# Designing a minibinder against *Brucella* ribonuclease H

The target was ribonuclease H from *Brucella*, an enzyme that cuts the RNA strand of RNA–DNA hybrids; the sequence shown may be one domain of it. The binder was a 77-residue minibinder. Every structure and every outcome here was computed, not measured.

Target sequence: MNVVSGRHYLIATDGSCIRNPGRGGWSYVKQLKEGDKLLRQGANARQSSGKVTTNIKMEMTAALKAVKGIVETETPVIIISDNLMLCKGMTEWLPGWKAKGWRRTTGALENSDLWKSLDAACEGKSVHWVWVKGHAGYQLNEMADTLARNAAEGKYPNGPDSVKAMYPHWFEDHIGEL

The site combined target helices carrying Asn55, Ile56, Leu84, Met85, Lys88, Glu92, Trp93, Trp97 and Lys100 with loops carrying Asp82, Asn83, Arg103, Arg104, Leu109 and Glu110. It therefore offered greasy and aromatic surface beside both positive and negative charges.

Starting binder sequence: QTIEELLRELGLEDKFENLDENVRQMITFVYDNGGMSAAMLRRIVELAAESPEGEEEALRILDKRAKEIGSEASSSQ

Co-folded model of the target and the binder:
Amino acid sequence: MNVVSGRHYLIATDGSCIRNPGRGGWSYVKQLKEGDKLLRQGANARQSSGKVTTNIKMEMTAALKAVKGIVETETPVIIISDNLMLCKGMTEWLPGWKAKGWRRTTGALENSDLWKSLDAACEGKSVHWVWVKGHAGYQLNEMADTLARNAAEGKYPNGPDSVKAMYPHWFEDHIGEL
Amino acid sequence: QTIEELLRELGLEDKFENLDENVRQMITFVYDNGGMSAAMLRRIVELAAESPEGEEEALRILDKRAKEIGSEASSSQ
């Protein structure tokens, strides 16, 4: 990954599902940076709205929530995910699916509602997807993983406020919440 | 037929469950979107289970099939 020298968002996203299918949770950790300098940091995590979801739906939901709140069109947004299908879908597969009307031989593409939502949320923004190997020591990804698992277990009933209350030291050394 | 039912019929459940999570997700996605026959599923699972090189080849095949979802109906005429 090339070094980003200016103002940018660096966001790790993750999804977890206790049983797949089953109860899930999603998370992101979002940093606003200028080169290597951290300007602001925030996080969100929440249990799935339904009792039954899948890991891929939570991965996609995490990314959607992370991007949807960014209104800047020129500030690069770097999404870090350990889910290969999400990364390849957004970088390689989606243009073809969109051109074919989001269909497969016998109906709509699986999770086409989420793929469409992600496409719409990225529209007009400078979003870049970076795959990382899970559990390989990438700090932001490992924090997102912890948050997603805890969210699936119901530990963050108030989303960001619950996360901040549980992990205040992770965010107290940085300016504001994103 | 679900991928779970087919894996059981083919005797591939243990091999499939021992694969890397990302590989399993890609296999399931391509299968569920009509991109894979039973013979192809067997070949992909066995290939991915054989070696790191086999896994890379399986991923290349799955990547191509994922890109082609929705094209098969046109080509079958």

The binder met this site mainly through its helices 3 and 5. On helix 3, Asn22 hydrogen-bonded to the target's backbone at Asp82 and Leu84, while Met26 and Phe29 supplied greasy contact. On helix 5, Asp63 and Lys67 formed salt bridges with the target's Lys88 and Glu92. Each trial below altered the parent sequence, meaning the best design so far.

## Trial 1: E72D

The replacement was E72D, in the loop after helix 5, and it was predicted to leave binding about the same. Glu72 had only grazed the target's Thr105, and Asp72 had no lasting contact. Both side chains are acidic, and little was at stake here. The parent sequence stayed as it was.

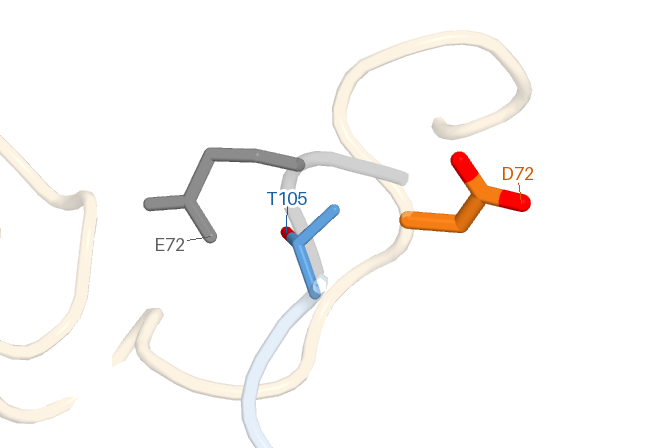
Close-up of E72D near the target's Thr105, with the old side chain in gray, the new one in orange and target residues in blue. In every panel, a dashed line is a polar contact in that particular model; the discussion ignores those that don't recur across predictions.

## Trial 2: D32K + L62A + D63E

This trial joined D32K on helix 3 to L62A and D63E on helix 5. Together they were predicted to weaken binding, and the parent sequence was kept. Asp32 had sat near the target's Glu110, a like charge, and Lys32 packed against that residue instead. Leu62 touched nothing steadily before or after. Glu63 kept the salt bridge to the target's Lys88 but lost the hydrogen bond to Trp93, and Lys67 lost its salt bridge to Glu92. Those losses may have outweighed the better charge match at position 32, though the trial cannot separate the three replacements.

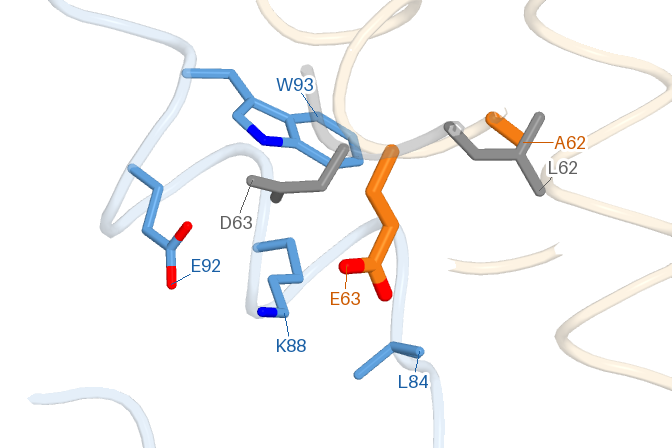
Close-up of D63E and L62A with the target's Leu84, Lys88, Glu92 and Trp93.

## Trial 3: Q25E + D63S

Q25E on helix 3 and D63S on helix 5 were made together, and the pair was predicted to strengthen binding. It became the new parent sequence. Glu25 kept the hydrogen bonds to the target's Asn55 and Asn83 that Gln25 had made. Ser63 gave up the salt bridge to Lys88, yet hydrogen-bonded to Glu92 and Trp93. Removing a negative charge from beside the target's Glu92 probably helped, even though Lys67 lost its salt bridge to that same residue. How much each replacement contributed is unknown.

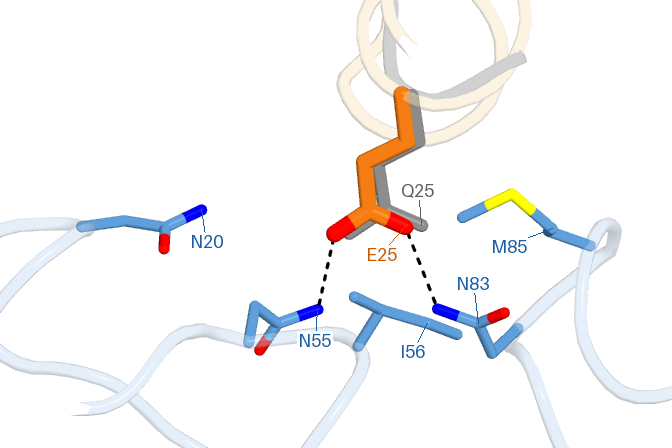
Close-up of Q25E with the target's Asn20, Asn55, Ile56, Asn83 and Met85.

## Trial 4: E72D

E72D was tested again, now in the new parent sequence, and predicted binding was once more about unchanged. Neither Glu72 nor Asp72 held a steady contact with the target, which fits the flat result. The replacement was not carried forward.

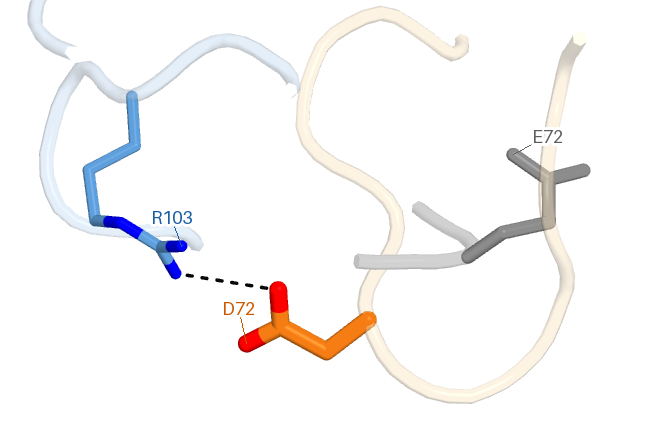
Close-up of E72D with the target's Arg103.

## Trial 5: M26I

M26I, in the middle of helix 3, was predicted to strengthen binding, and it was carried forward. Met26 had packed against the target's Leu84 and Trp93; Ile26 kept both and added Met85. Ser63 lost its packing on Lys88. As the only replacement, M26I can take the credit, and the likely reason is a fuller greasy contact in a greasy part of the site.

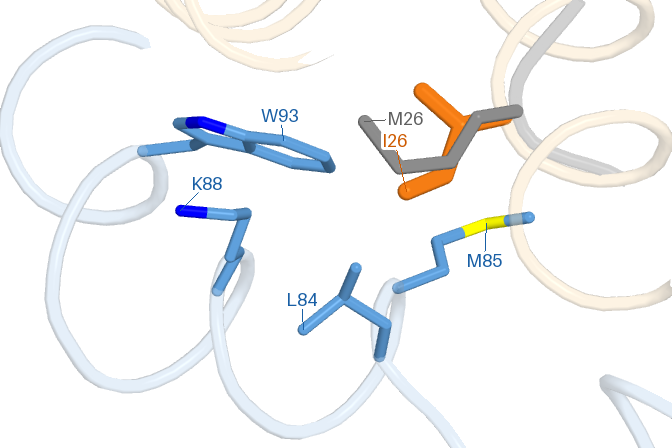
Close-up of M26I with the target's Leu84, Met85, Lys88 and Trp93.

## Trial 6: E72D

With Ile26 in place, E72D was tried alone again and was predicted to make no real difference. Glu72 brushed the target's Thr105, and Asp72 did not hold on to anything. The parent sequence was unchanged.

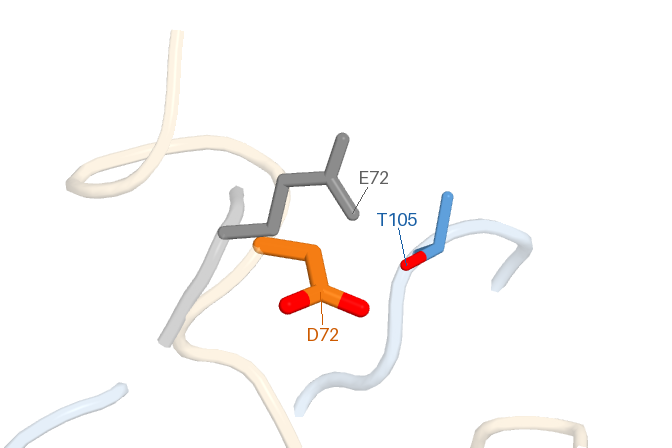
Close-up of E72D with the target's Thr105.

## Trial 7: D32N + I69L + E72D

Three replacements came together: D32N on helix 3, I69L near the end of helix 5, and E72D in the loop. The set was predicted to strengthen binding, and all three entered the parent sequence. Asn32 hydrogen-bonded to the target's Glu110, where Asp32 had placed a like charge. Leu69 lost the packing of Ile69 on Arg104 and Leu109, but its backbone hydrogen-bonded to Arg104. Asp72 gained a backbone-to-backbone hydrogen bond with Arg103. Relief of the charge clash at Glu110 is a plausible contributor, but no trial isolated it.

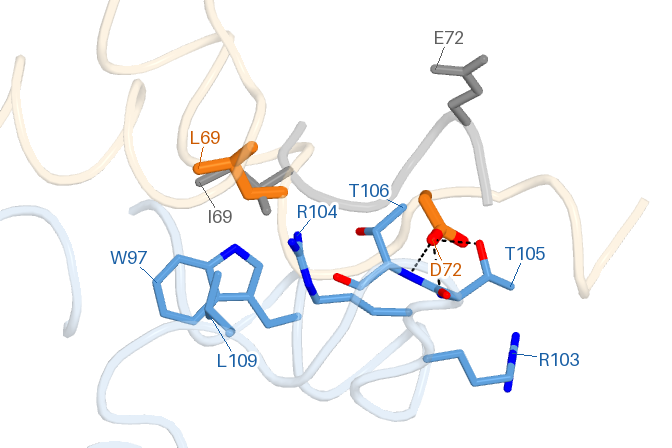
Close-up of I69L and E72D with the target's Trp97, Arg103, Arg104, Thr105, Thr106 and Leu109.

## Trial 8: E25D

E25D, on helix 3, was predicted to weaken binding, so Glu25 stayed. Glu25 had hydrogen-bonded to the target's Asn55 and Asn83 and to the backbone of Ile56, besides packing on Met85. Asp25 retained only a faint touch on Met85. The charge was the same, so the shorter side chain probably explains the loss.

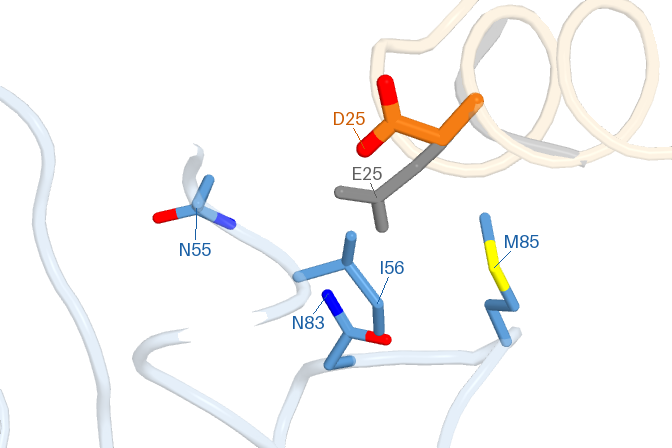
Close-up of E25D with the target's Asn55, Ile56, Asn83 and Met85.

## Trial 9: A66V + D72E

A66V on helix 5 was paired with D72E in the loop, and the pair was predicted to weaken binding greatly. The parent sequence was retained. Val66 packed on the target's Trp93 and Trp97, whereas Ala66 had packed on Trp93 and made a backbone hydrogen bond to Trp97. Around it, Phe29 lost its contact with Trp93, and Lys67 and Leu69 lost backbone hydrogen bonds. The bulkier Val66 may have disturbed a close fit, although D72E also removed the loop's bond to Arg103.

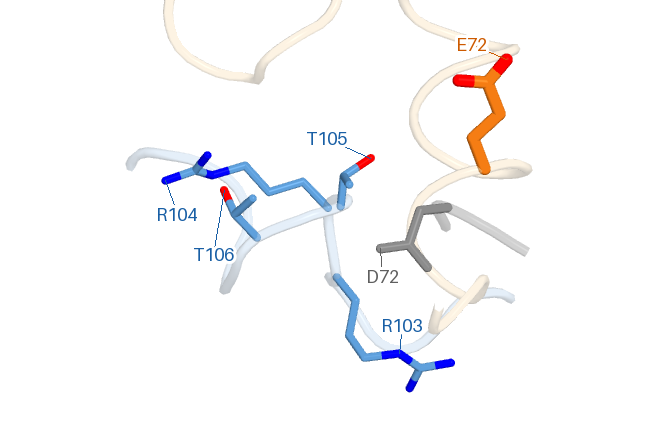
Close-up of D72E with the target's Arg103, Arg104, Thr105 and Thr106.

## Trial 10: N22Q

N22Q, on helix 3, was predicted to weaken binding and was not kept. Asn22 had hydrogen-bonded to the target's backbone at both Asp82 and Leu84. Gln22 kept only the bond at Leu84, while packing on Asn83 and Leu84. The two side chains share the same chemistry, so the extra length of Gln22 was probably the drawback.

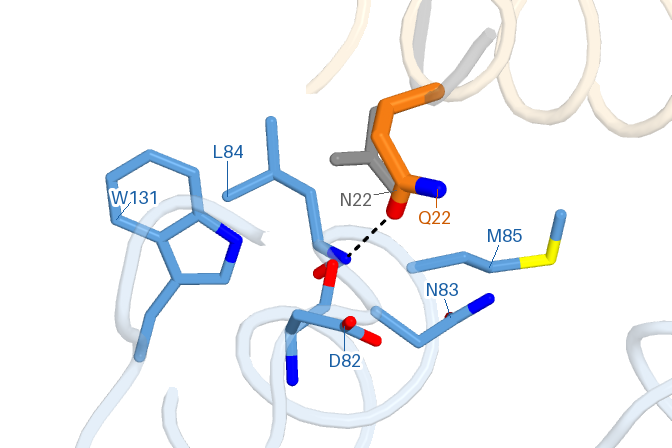
Close-up of N22Q with the target's Asp82, Asn83, Leu84, Met85 and Trp131.

## Trial 11: E25M + D72N

E25M on helix 3 and D72N in the loop were predicted, together, to weaken binding. Neither was adopted. Met25 packed on the target's Ile56 and Met85 but lost every hydrogen bond Glu25 had made. Asn72 lost the backbone bond to Arg103 and merely skimmed Thr105. A greasy side chain cannot satisfy the polar Asn55 and Asn83, which may account for part of the decline.

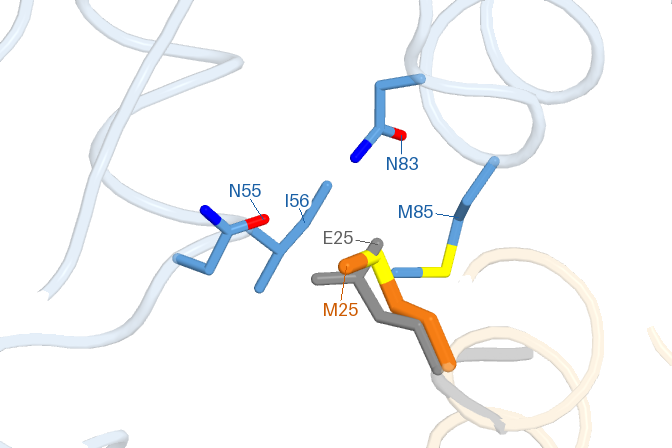
Close-up of E25M with the target's Asn55, Ile56, Asn83 and Met85.

## Trial 12: N33R + G70T

N33R on helix 3 and G70T in the loop after helix 5 were predicted to weaken binding greatly, and the parent sequence stood. Asn33 had hydrogen-bonded to the target's backbone at Glu110, packed on Leu109 and used its own backbone to reach Arg104. The model could not place the variant reliably, so its new contacts cannot be read. One possible cause is the large, positive Arg33 arriving near the target's Arg104, but G70T may share the blame.

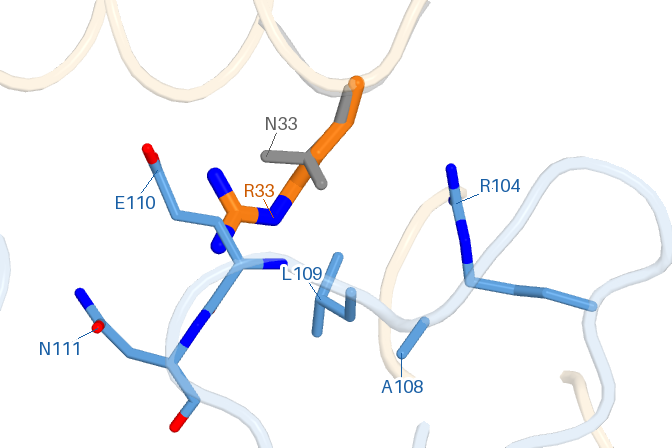
Close-up of N33R, with the variant laid onto the earlier design's pose, beside the target's Arg104, Ala108, Leu109, Glu110 and Asn111.

## Trial 13: S63A

S63A, on helix 5, was predicted to weaken binding, and Ser63 was retained. Ser63 had hydrogen-bonded to the target's Glu92 and Trp93; Ala63 could only pack on Trp93. Since this replacement stood alone, it suggests that the small hydroxyl group mattered.

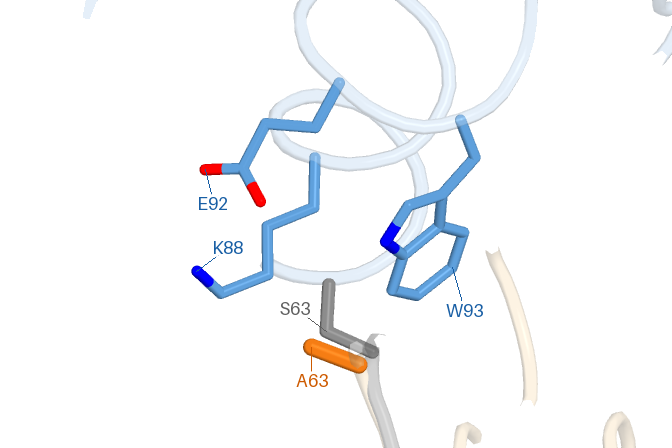
Close-up of S63A with the target's Lys88, Glu92 and Trp93.

## Trial 14: E25Q + K67E

E25Q on helix 3 and K67E on helix 5 left predicted binding about the same, so neither was carried forward. Gln25 kept the hydrogen bonds to the target's Asn55 and Asn83. Glu67 preserved the packing on Trp93 and the backbone hydrogen bond to Trp97 that Lys67 had made. These shared contacts fit the level result, though opposing effects could also have canceled.

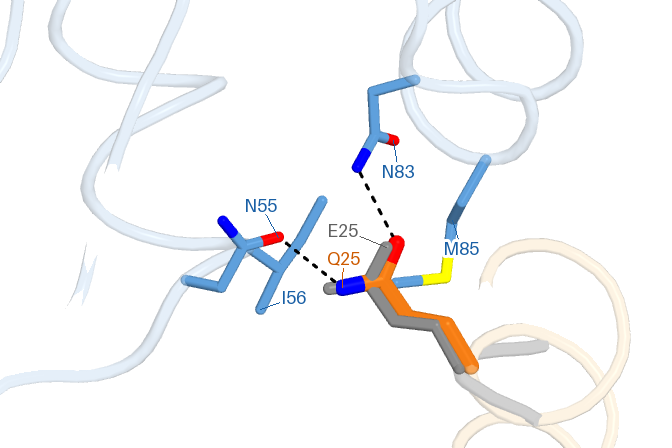
Close-up of E25Q with the target's Asn55, Ile56, Asn83 and Met85.

## Trial 15: K15I + I26F + L69I

K15I on helix 2, I26F on helix 3 and L69I on helix 5 were predicted, as a set, to weaken binding greatly. The parent sequence again stayed in place. Residue 15 had no steady contact in either form. Phe26 kept Leu84 and Trp93 on the target but exchanged Met85 for Lys88, and Phe29 lost Trp93. Ile69 regained packing on Arg104 and Leu109 but lost its backbone bond to Arg104. The larger Phe26 may have crowded its neighbors, but the set cannot be untangled.

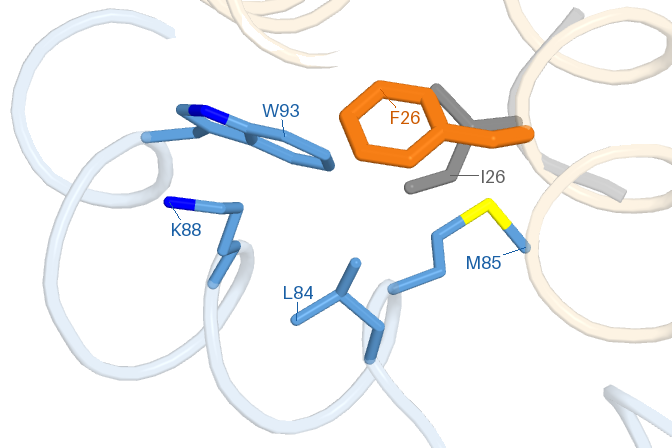
Close-up of I26F with the target's Leu84, Met85, Lys88 and Trp93.

## The final design

The best design was the parent sequence left by trial 7, carrying Q25E, M26I, D32N, D63S, I69L and E72D. Its predicted binding was far stronger than that of the starting binder, and its interface was modelled with confidence.

Final binder sequence: QTIEELLRELGLEDKFENLDENVREIITFVYNNGGMSAAMLRRIVELAAESPEGEEEALRILSKRAKELGSDASSSQ

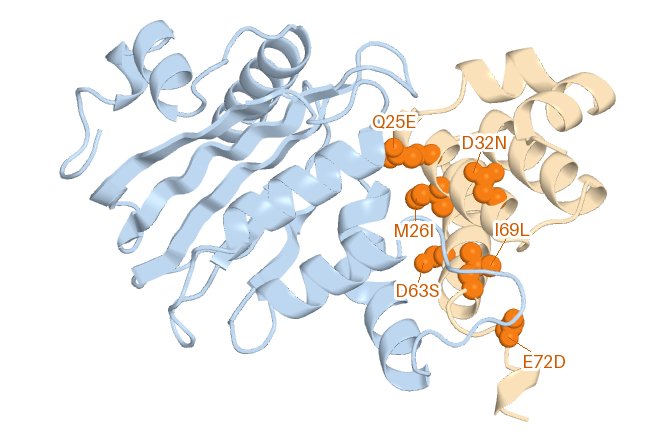
The whole final complex, with the target in pale blue, the binder in pale orange and the side chains that differ from the start as orange spheres.

## What this target wants from a binder

The predictions favor a helix 3 that mixes polar and greasy side chains. Position 22 suited Asn, which reached the target's backbone at Asp82 and Leu84; the longer Gln was worse. Position 25 needed a side chain both long and polar: Glu and Gln kept the bonds to Asn55 and Asn83, while Asp and, in a paired trial, Met did not. Position 26 favored Ile against Leu84, Met85 and Trp93, with Phe doubtful.

Near the target's Glu110, a neutral Asn at position 32 looks sensible, though it was tested only in company. Asn33 is best left alone, since the one trial that changed it failed badly alongside G70T. Phe29 was never replaced, but it touched Trp93, Trp97 and Leu109 in the final design.

On helix 5, position 63 favored a small, polar Ser beside Glu92 and Trp93. Ala was worse by itself, and Glu was worse within a set. Ala66 should probably stay small, and position 67 seemed to tolerate either charge, though both were tested only in pairs. Leu69 came with gains and Ile69 with a loss, always in mixed sets. In the loop, E72D alone never mattered, so position 72 is a poor place to seek improvement by itself. Above all, the predictions advise against adding bulk to close contacts, placing like charges together, or giving up hydrogen bonds for grease.